Substitutions in a nanobody designed against a Citrobacter lipopolysaccharide core biosynthesis protein

The target is a lipopolysaccharide core biosynthesis protein from Citrobacter, or possibly one domain of it. The site addressed by the binder, a nanobody, combines a helical face, a strand and nearby loops.

Target sequence: MNILKGEPLNDINESNKEDIKACIQQLHRAGLASNDIHAGNFIRTPSGELRIIDLSCKGSLKICQANDILVLQNKYHMNIEGQGLVYKLIQLKEKFRRLSRKMRGK

Starting nanobody: EVQLVESGGGLVKPGGSLRLSCAASGFTVSDEVLAWFRQAPGKEREFVSKISVLGRTYYADSVKGRFTISRDNAKNSLYLQMNSLRAEDTAVYYCARDLSFIDRDLFIWGQGTLVTVSS

Co-folded model of the target and the binder:
């Protein structure tokens, strides 16, 4: 079963961000979501492949998937885009929230 | 609908070569991890090769140096070039969409193509 165990990533950075992006896109195409994006939920196998663990979506799939994309965009600065109306609305709300914070902070 | 259709199997002499093809529909081959497996009579299905979304390739030890996996995004197809064939390579070969990256064995299989290596 767990013959080829791996290690959790220590961080998400330039050396692994393309692998992370591809992994999340695959996950979303499979109808799933993480809803808990951080380095510890990605396992690097001895062969160099990434696996994802601890999927935490309990509510709407579309909202969980949007949150995954926004974390990658905003926290990890990845060039990745979500799809669909729900994603676009949540993305717009987040952009407005950030703009409002900047205006209040001068 | 997701479908995988293998072709290119046949009878070949030891030392010969074959190229297997797998035509995909319902998804884009460059978006997924794709794999070849094989099953000899009376044996369990075993891993042969796979190609990741980013193009990294992996091979079972028994086929390294003899088999090459590739894909053609324009034709939405996966290939297995099999060289230096041996009698023990005789099996039904399956193309698969490999979803095991989510830490469980999830595969979508084709119907298989028979390769017979015989004198």
């Amino acid at each position: 079963m767990n013959i080829l165990k791996g290690e959790p990533l220590n961080d998400i950075n330039e050396s692994n961000k393309e692998d992370i992006k591809a992994c999340i896109q695959q996950l979303h195409r499979a109808g799933l979501a993480s809803n808990d994006i951080h380095a510890g939920n990605f396992i690097r196998t001895p062969s160099g492949e990434l696996r994802i663990i601890d999927l935490s979506c309990k509510g709407s799939l579309k909202i969980c998937q949007a949150n995954d994309i926004l974390v990658l965009q905003n926290k990890y600065h990845m060039n990745i885009e979500g799809q669909g109306l729900v994603y676009k609305l949540i993305q717009l709300k987040e952009k407005f929230r950030r703009l409002s914070r900047k205006m209040r902070g001068k | 609908e997701v479908q995988l259709v293998e072709s290119g199997g046949g009878l070949v002499k030891p030392g010969g070569s074959l190229r297997l093809s797998c035509a995909a529909s319902g998804f884009t081959v460059s978006d997924e991890v794709l794999a070849w497996f094989r099953q000899a009579p009376g044996k369990e299905r075993e891993f042969v090769s796979k190609i990741s979304v980013l193009g990294r390739t992996y091979y079972a030890d028994s086929v390294k140096g003899r088999f090459t996996i590739s894909r053609d995004n324009a034709k939405n197809s996966l290939y297995l070039q099999m060289n230096s064939l041996r009698a023990e390579d005789t099996a039904v070969y399956y193309c698969a969409r490999d979803l095991s990256f989510i830490d469980r064995d999830l595969f979508i299989w084709g119907q298989g193509t028979l390769v017979t290596v015989s004198s």

All structures and binding effects below are predicted by a model, and experiments might show something different. Residues are numbered sequentially along each chain, not by an antibody scheme.

In the starting complex, CDR1 meets target Arg29 on the helix. CDR2 lies along target Glu18, Asp19, Ala22 and Gln26 and reaches Glu49 on the strand. CDR3 spans both elements, contacting target Cys23, Gln26, Leu27, Arg51 and Ile52.

1. Val33Pro/Leu54Arg changes a CDR1 valine that grazes target Gln26 and a CDR2 leucine that rests against target Glu18, Asp19 and Ala22. Predicted affinity is far lower than for the starting design, which is kept. The candidate cannot be placed reliably on the target, so its contacts are unknown. Proline may distort CDR1, or arginine may fit the helix poorly despite the acidic residues there.

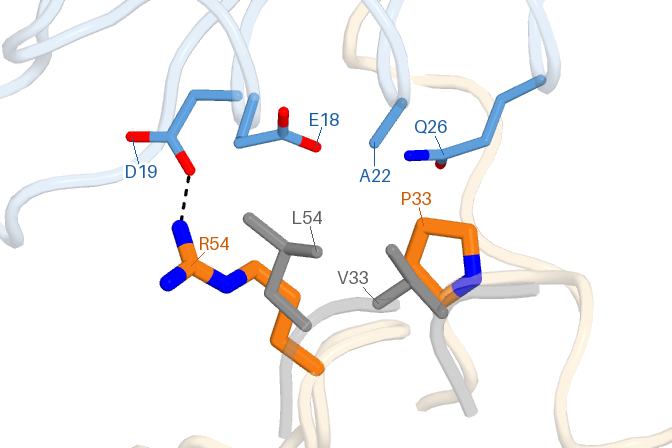
Val33Pro/Leu54Arg, with old side chains in gray, new ones in orange, and target Glu18, Asp19, Ala22 and Gln26 in blue. Each close-up shows one of several predicted models, with close polar atoms joined by dashes; the text goes by what most predictions agree on, which may be fewer bonds.

2. Asp103Leu/Arg104Gly removes two charges from CDR3, where Asp103 lightly touches target Ile52 and Ile53 and Arg104 has no consistent partner on the target. The pair is expected to hurt and is dropped. No dependable binding mode emerges, and the old contacts do little to explain why. These residues may help shape the loop, which glycine could loosen.

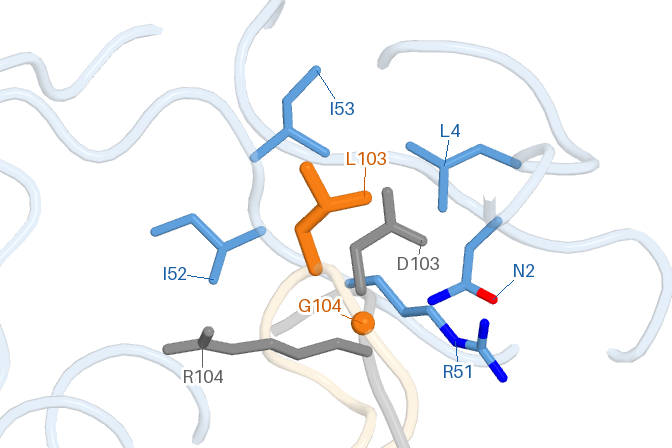
Asp103Leu/Arg104Gly near target Arg51, Ile52 and Ile53.

3. In Asp31Glu/Tyr58His, the CDR1 aspartate being replaced lies against target Arg29 and makes a backbone hydrogen bond with it, while the CDR2 tyrosine leans on target Glu49. The candidate is predicted to improve binding and becomes the best design so far. Glu31 keeps the old contacts and adds a salt bridge to Arg29, probably through its longer reach. His58 contacts target Ser47 and Glu49 and hydrogen-bonds to the latter, whose salt bridge shifts from binder Lys50 to binder Arg56. Either substitution, or both, could account for the gain.

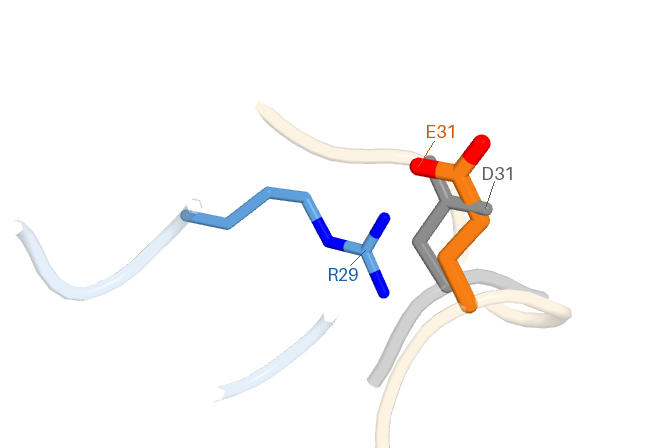
Asp31Glu beside target Arg29.

4. Ser52Tyr/Arg56Tyr puts two aromatic rings in CDR2. Ser52 only brushes target Glu49, whereas Arg56 forms salt bridges with target Asp19 and Glu49, although it also sits near the like-charged target Arg44. The change is expected to reduce affinity sharply, so candidate 3 stays. The new complex is too uncertain to read, but tyrosine cannot replace those salt bridges, and a ring at 52 may crowd the strand.

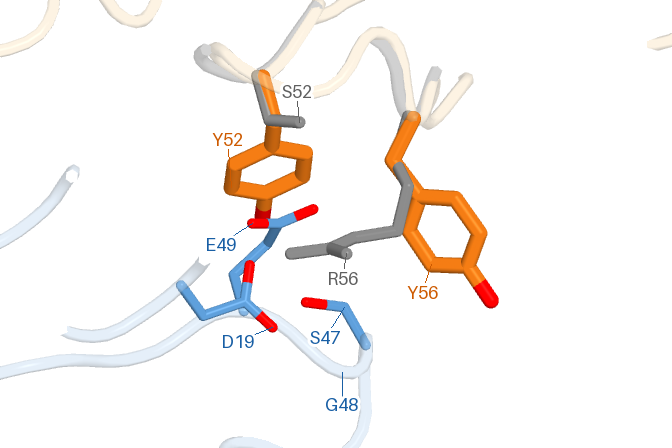
Ser52Tyr/Arg56Tyr overlaid on the earlier pose, with target Asp19, Ser47 and Glu49.

5. Ser52Lys/Phe101Thr alters the same serine along with a CDR3 phenylalanine that nestles among target Cys23, Gln26, Leu27 and Ile52 and shares a main-chain hydrogen bond with Ile52. This is predicted to impair binding severely, and no clear bound arrangement is found. Threonine is probably too small to cover this largely nonpolar patch, though the lysine may also contribute.

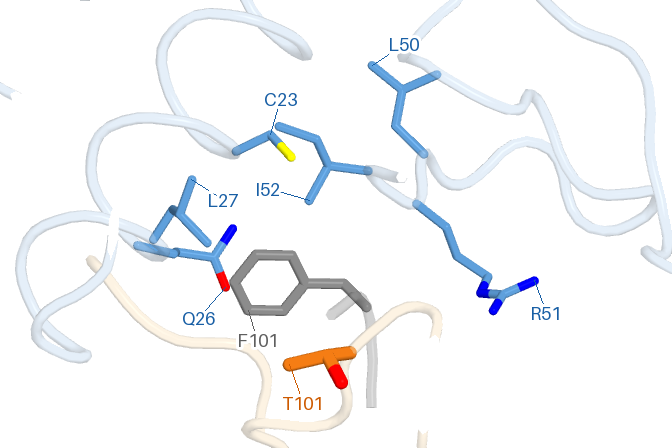
Phe101Thr overlaid on the earlier pose, with target Cys23, Gln26, Leu27 and Ile52.

6. Glu32Asp/Asp103Gly shortens a CDR1 glutamate that forms a salt bridge with target Arg29 and removes a CDR3 side chain in marginal contact with target Arg51. Predicted affinity is much lower, and the nanobody's position becomes uncertain. Aspartate may fall short of Arg29, glycine may make CDR3 too flexible, or both.

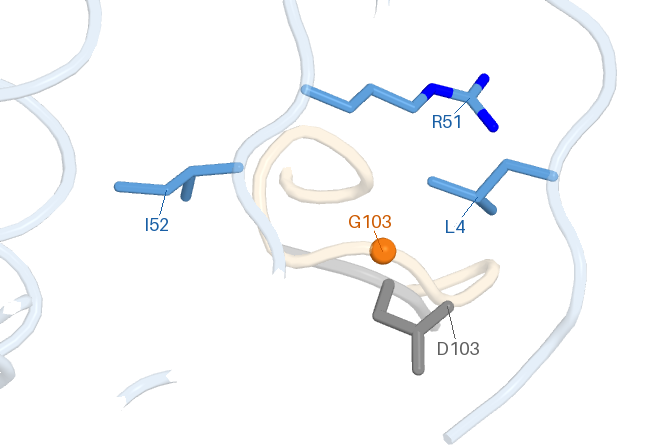
Asp103Gly near target Leu4, Arg51 and Ile52.

7. Val33Lys changes only the valine that skims target Gln26. It is expected to hurt badly, with no trustworthy complex to inspect. A position that makes little contact can still be constrained: a long, charged side chain may lack room here, or be repelled by nearby target Arg29.

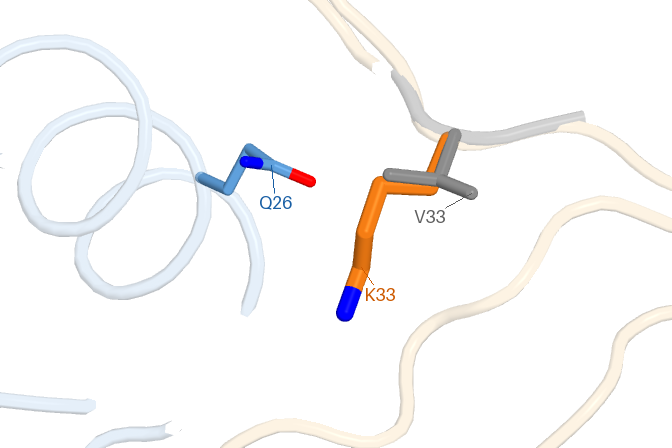
Val33Lys overlaid on the earlier pose, with target Gln26.

8. Val53Leu adds one carbon to a CDR2 residue seated against target Ala22 and Gln26. Though chemically conservative, it is expected to reduce affinity greatly, and the new contacts cannot be assigned. The likely reason is a close fit against the helix that accepts compact, beta-branched valine but not the longer leucine.

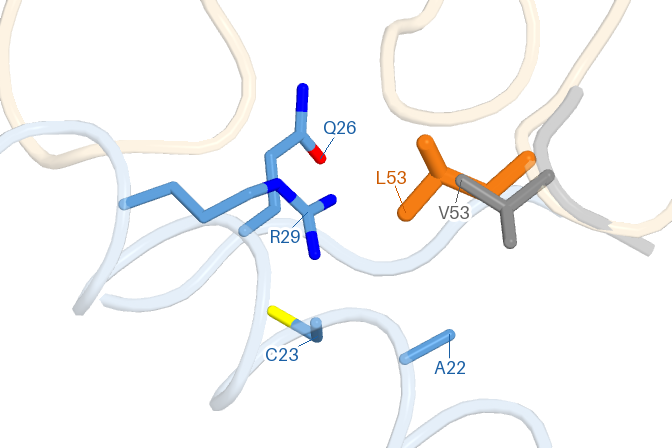
Val53Leu with target Ala22, Cys23, Gln26 and Arg29.

9. Glu31Asp/Arg56Ile replaces the glutamate paired with target Arg29 and the arginine paired with target Asp19 and Glu49. The combination is predicted to impair binding heavily and gives no settled placement. Salt bridges are probably lost at both positions, since Asp31 forms none in the starting design and isoleucine carries no charge.

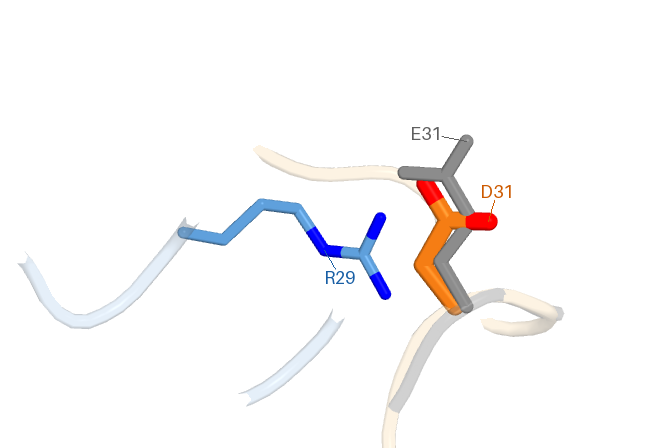
Glu31Asp overlaid on the earlier pose, with target Arg29.

10. Glu31Thr/Val53Phe exchanges that same partner of target Arg29 and the valine facing target Ala22 and Gln26. Predicted affinity is far lower, and the modelled geometry is unreliable. Given the result with leucine at 53, crowding by the still larger phenylalanine is plausible, but the effect of Thr31 cannot be separated out.

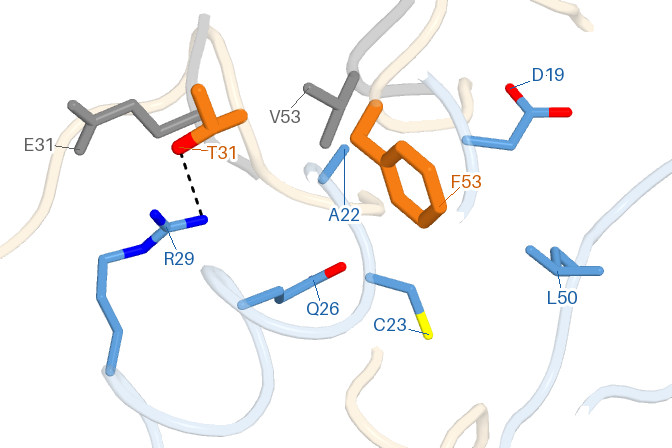
Glu31Thr/Val53Phe with target Ala22, Gln26 and Arg29.

11. Ser52Asp/Arg56Thr acts on the serine at the edge of target Glu49 and the arginine linking target Glu49 and Asp19. It is expected to hurt considerably, leaving the binding mode unresolved. Removing a positive charge while adding a negative one probably sets CDR2 at odds with this acidic part of the target.

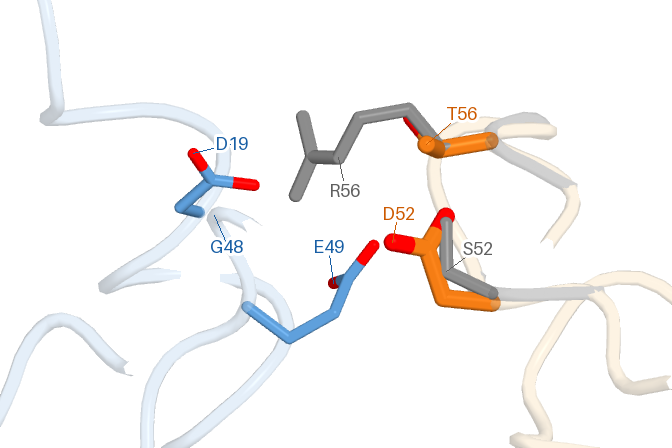
Ser52Asp/Arg56Thr overlaid on the earlier pose, with target Asp19, Gly48 and Glu49.

12. Glu32Asp/Arg56Val involves two charged residues: Glu32 pairs with target Arg29, and Arg56 with target Asp19 and Glu49. The candidate is expected to reduce affinity steeply and yields no convincing complex. Valine cannot form salt bridges, and the shorter acid may reach its partner less well.

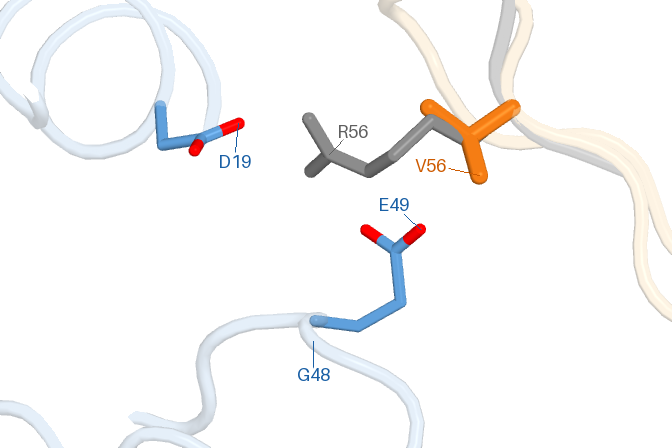
Arg56Val overlaid on the earlier pose, with target Asp19, Gly48 and Glu49.

13. Phe101Tyr adds just a hydroxyl to the ring lying among target Cys23, Gln26, Leu27 and Ile52. This alone is predicted to impair binding strongly. Where the new ring would sit is uncertain, but the patch may offer the hydroxyl neither room nor a well-placed hydrogen-bond partner. Burying an unpaired polar group is generally costly.

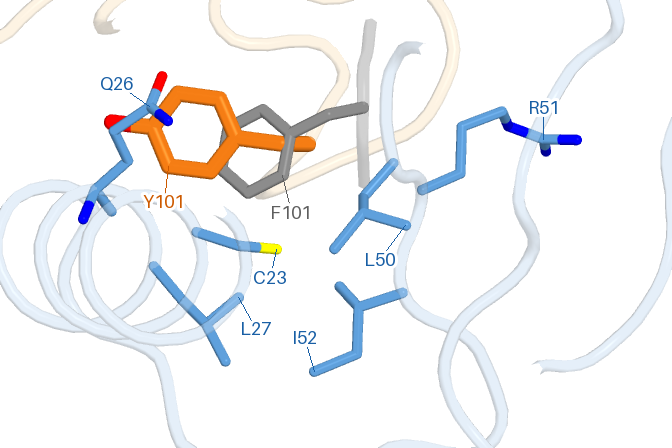
Phe101Tyr overlaid on the earlier pose, with target Cys23, Gln26, Leu27 and Ile52.

14. Arg56His/Ile102Met changes the arginine between target Asp19 and Glu49 and a CDR3 isoleucine that rests on target Leu27 and Leu32. Predicted affinity is much lower than for candidate 3, and no new contacts can be read with confidence. Histidine, shorter and mostly neutral, is probably a poor stand-in for arginine, while flexible methionine may fit the leucines less snugly.

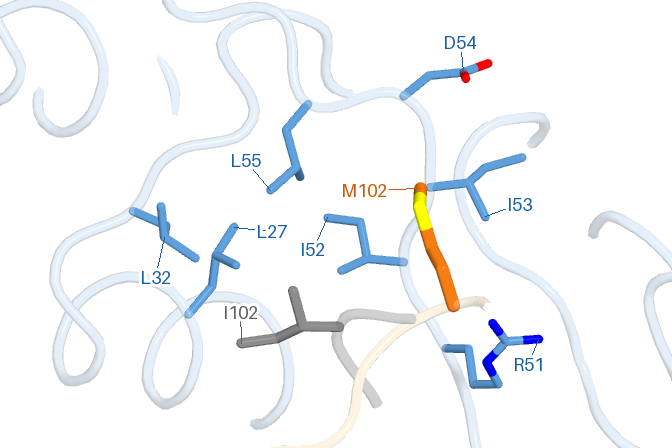
Ile102Met overlaid on the earlier pose, with target Leu27, Leu32 and Ile52.

15. Ser52Thr adds a methyl group to the serine that just reaches target Glu49. It is expected to enhance affinity and joins Glu31 and His58 in the best design so far. Thr52 now sits properly against Glu49, suggesting that the methyl fills a small gap while the residue stays compact and polar. The earlier substitutions at 52 all accompany changes to Arg56 or Phe101, so they say little about this position alone.

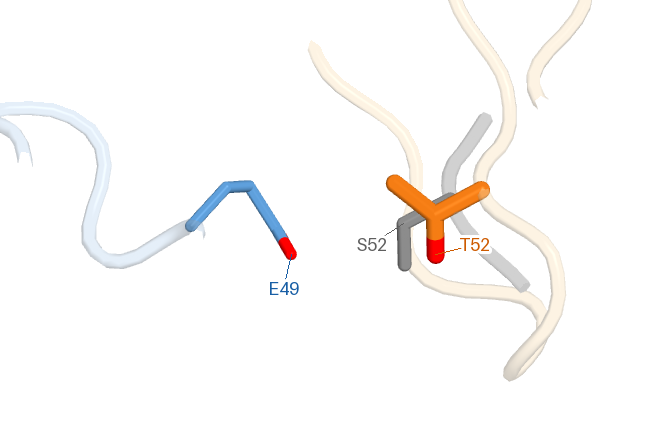
Ser52Thr beside target Glu49.

16. Glu31Gln/Val33Thr neutralizes the glutamate bridging to target Arg29 and gives a hydroxyl to the residue in slight contact with target Gln26. The pair is predicted to improve binding over candidate 15, and both substitutions are carried forward. Gln31 loses the salt bridge but keeps its packing and backbone hydrogen bond with Arg29. Thr33 engages Gln26 through side-chain and backbone hydrogen bonds. In CDR3, Arg97 gains a hydrogen bond to the backbone of target Arg29, and Leu99 settles against target Ala30. The new contacts seem to outweigh the lost charge pair, although neither substitution is tested alone.

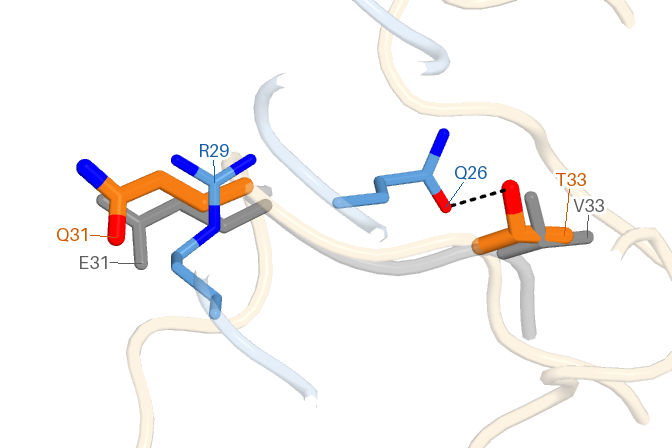
Glu31Gln/Val33Thr with target Gln26 and Arg29.

17. Thr33Leu swaps the threonine hydrogen-bonded to target Gln26 for a larger, nonpolar residue. Relative to candidate 16, it is expected to hurt greatly, and the nanobody has no well-defined placement. Leucine cannot make the side-chain hydrogen bond. Size probably matters too, since nonpolar valine is accommodated here and lysine is not.

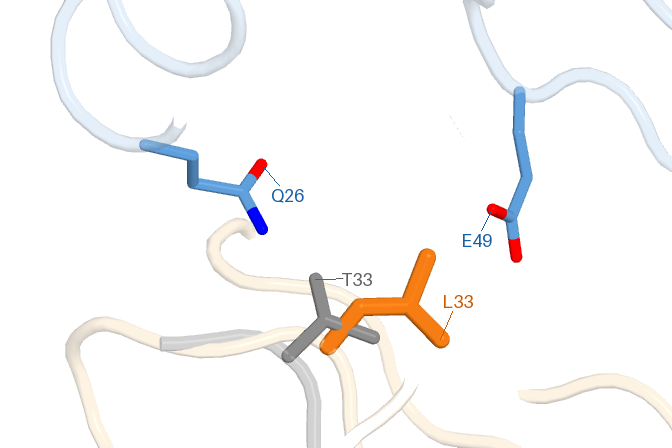
Thr33Leu with target Gln26 and Glu49.

18. Gln31Asp/Leu54Thr shortens both the glutamine lying against target Arg29 and the leucine covering target Glu18, Asp19 and Ala22. Predicted affinity is far lower, and neither substitution is kept. Asp31 retains glutamine's contacts, but Thr54 loses Glu18 and only grazes Asp19 and Ala22. Binder Arg97 loses its hydrogen bond to target Arg29, and binder Arg56 comes close to the like-charged target Arg44. Binder Asp103 gains a main-chain hydrogen bond with target Ile52 and contact with target Ile53, apparently too little to compensate. Poorer coverage of the helix is a likely cause, though Asp31 may play a part.

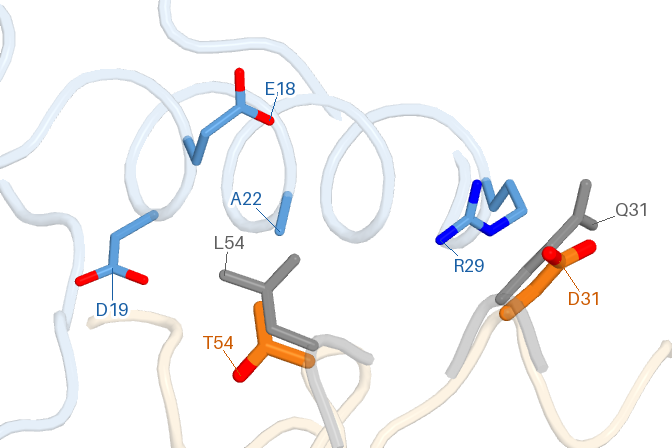
Gln31Asp/Leu54Thr with target Glu18, Asp19, Ala22 and Arg29.

The best design overall is candidate 16, which differs from the start by Asp31Gln/Val33Thr/Ser52Thr/Tyr58His. Its predicted affinity is far higher than that of the starting nanobody, and its interface is modelled with confidence.

Final nanobody: EVQLVESGGGLVKPGGSLRLSCAASGFTVSQETLAWFRQAPGKEREFVSKITVLGRTHYADSVKGRFTISRDNAKNSLYLQMNSLRAEDTAVYYCARDLSFIDRDLFIWGQGTLVTVSS

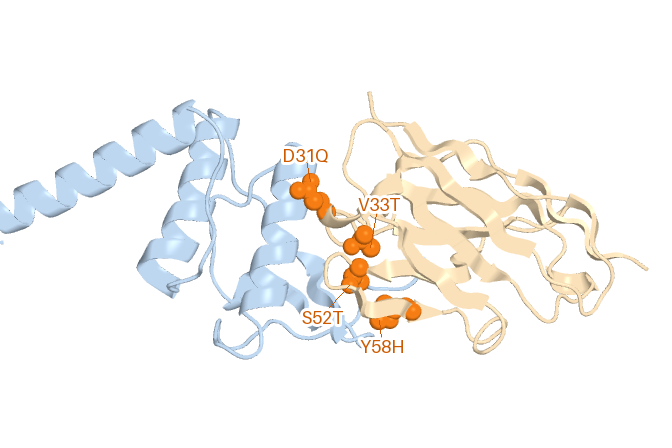
The whole final complex, with the target in pale blue, the binder in pale orange and the side chains that differ from the start as orange spheres.

Against this target, the predictions favor a closely fitted nonpolar core surrounded by polar contacts. In CDR3, they favor Phe101 between the target's helix and strand, with Ile102 against target Leu27 and Leu32 and support from binder Arg97 and Leu99. Along the helix, CDR2 does best with compact Val53 and the longer Leu54. Single substitutions support the preferences at 53 and 101, while those at 54 and 102 rest on paired changes.

Around this core, the predictions favor small, hydroxyl-bearing threonines at binder positions 33 and 52, facing target Gln26 and Glu49 respectively. They also favor a design with a hydrogen-bonding His58 beside target Glu49 and a long, positive Arg56 between target Asp19 and Glu49. Every candidate lacking that arginine fares much worse, though each carries a second substitution. Target Arg29 is met by the charge of binder Glu32 and by packing from position 31, which need not be charged. The changes to avoid, by these predictions, are long or bulky side chains at 33 and 53, a hydroxyl on the ring at 101, and probably any replacement of Leu54 or Arg56 or shortening of Glu32.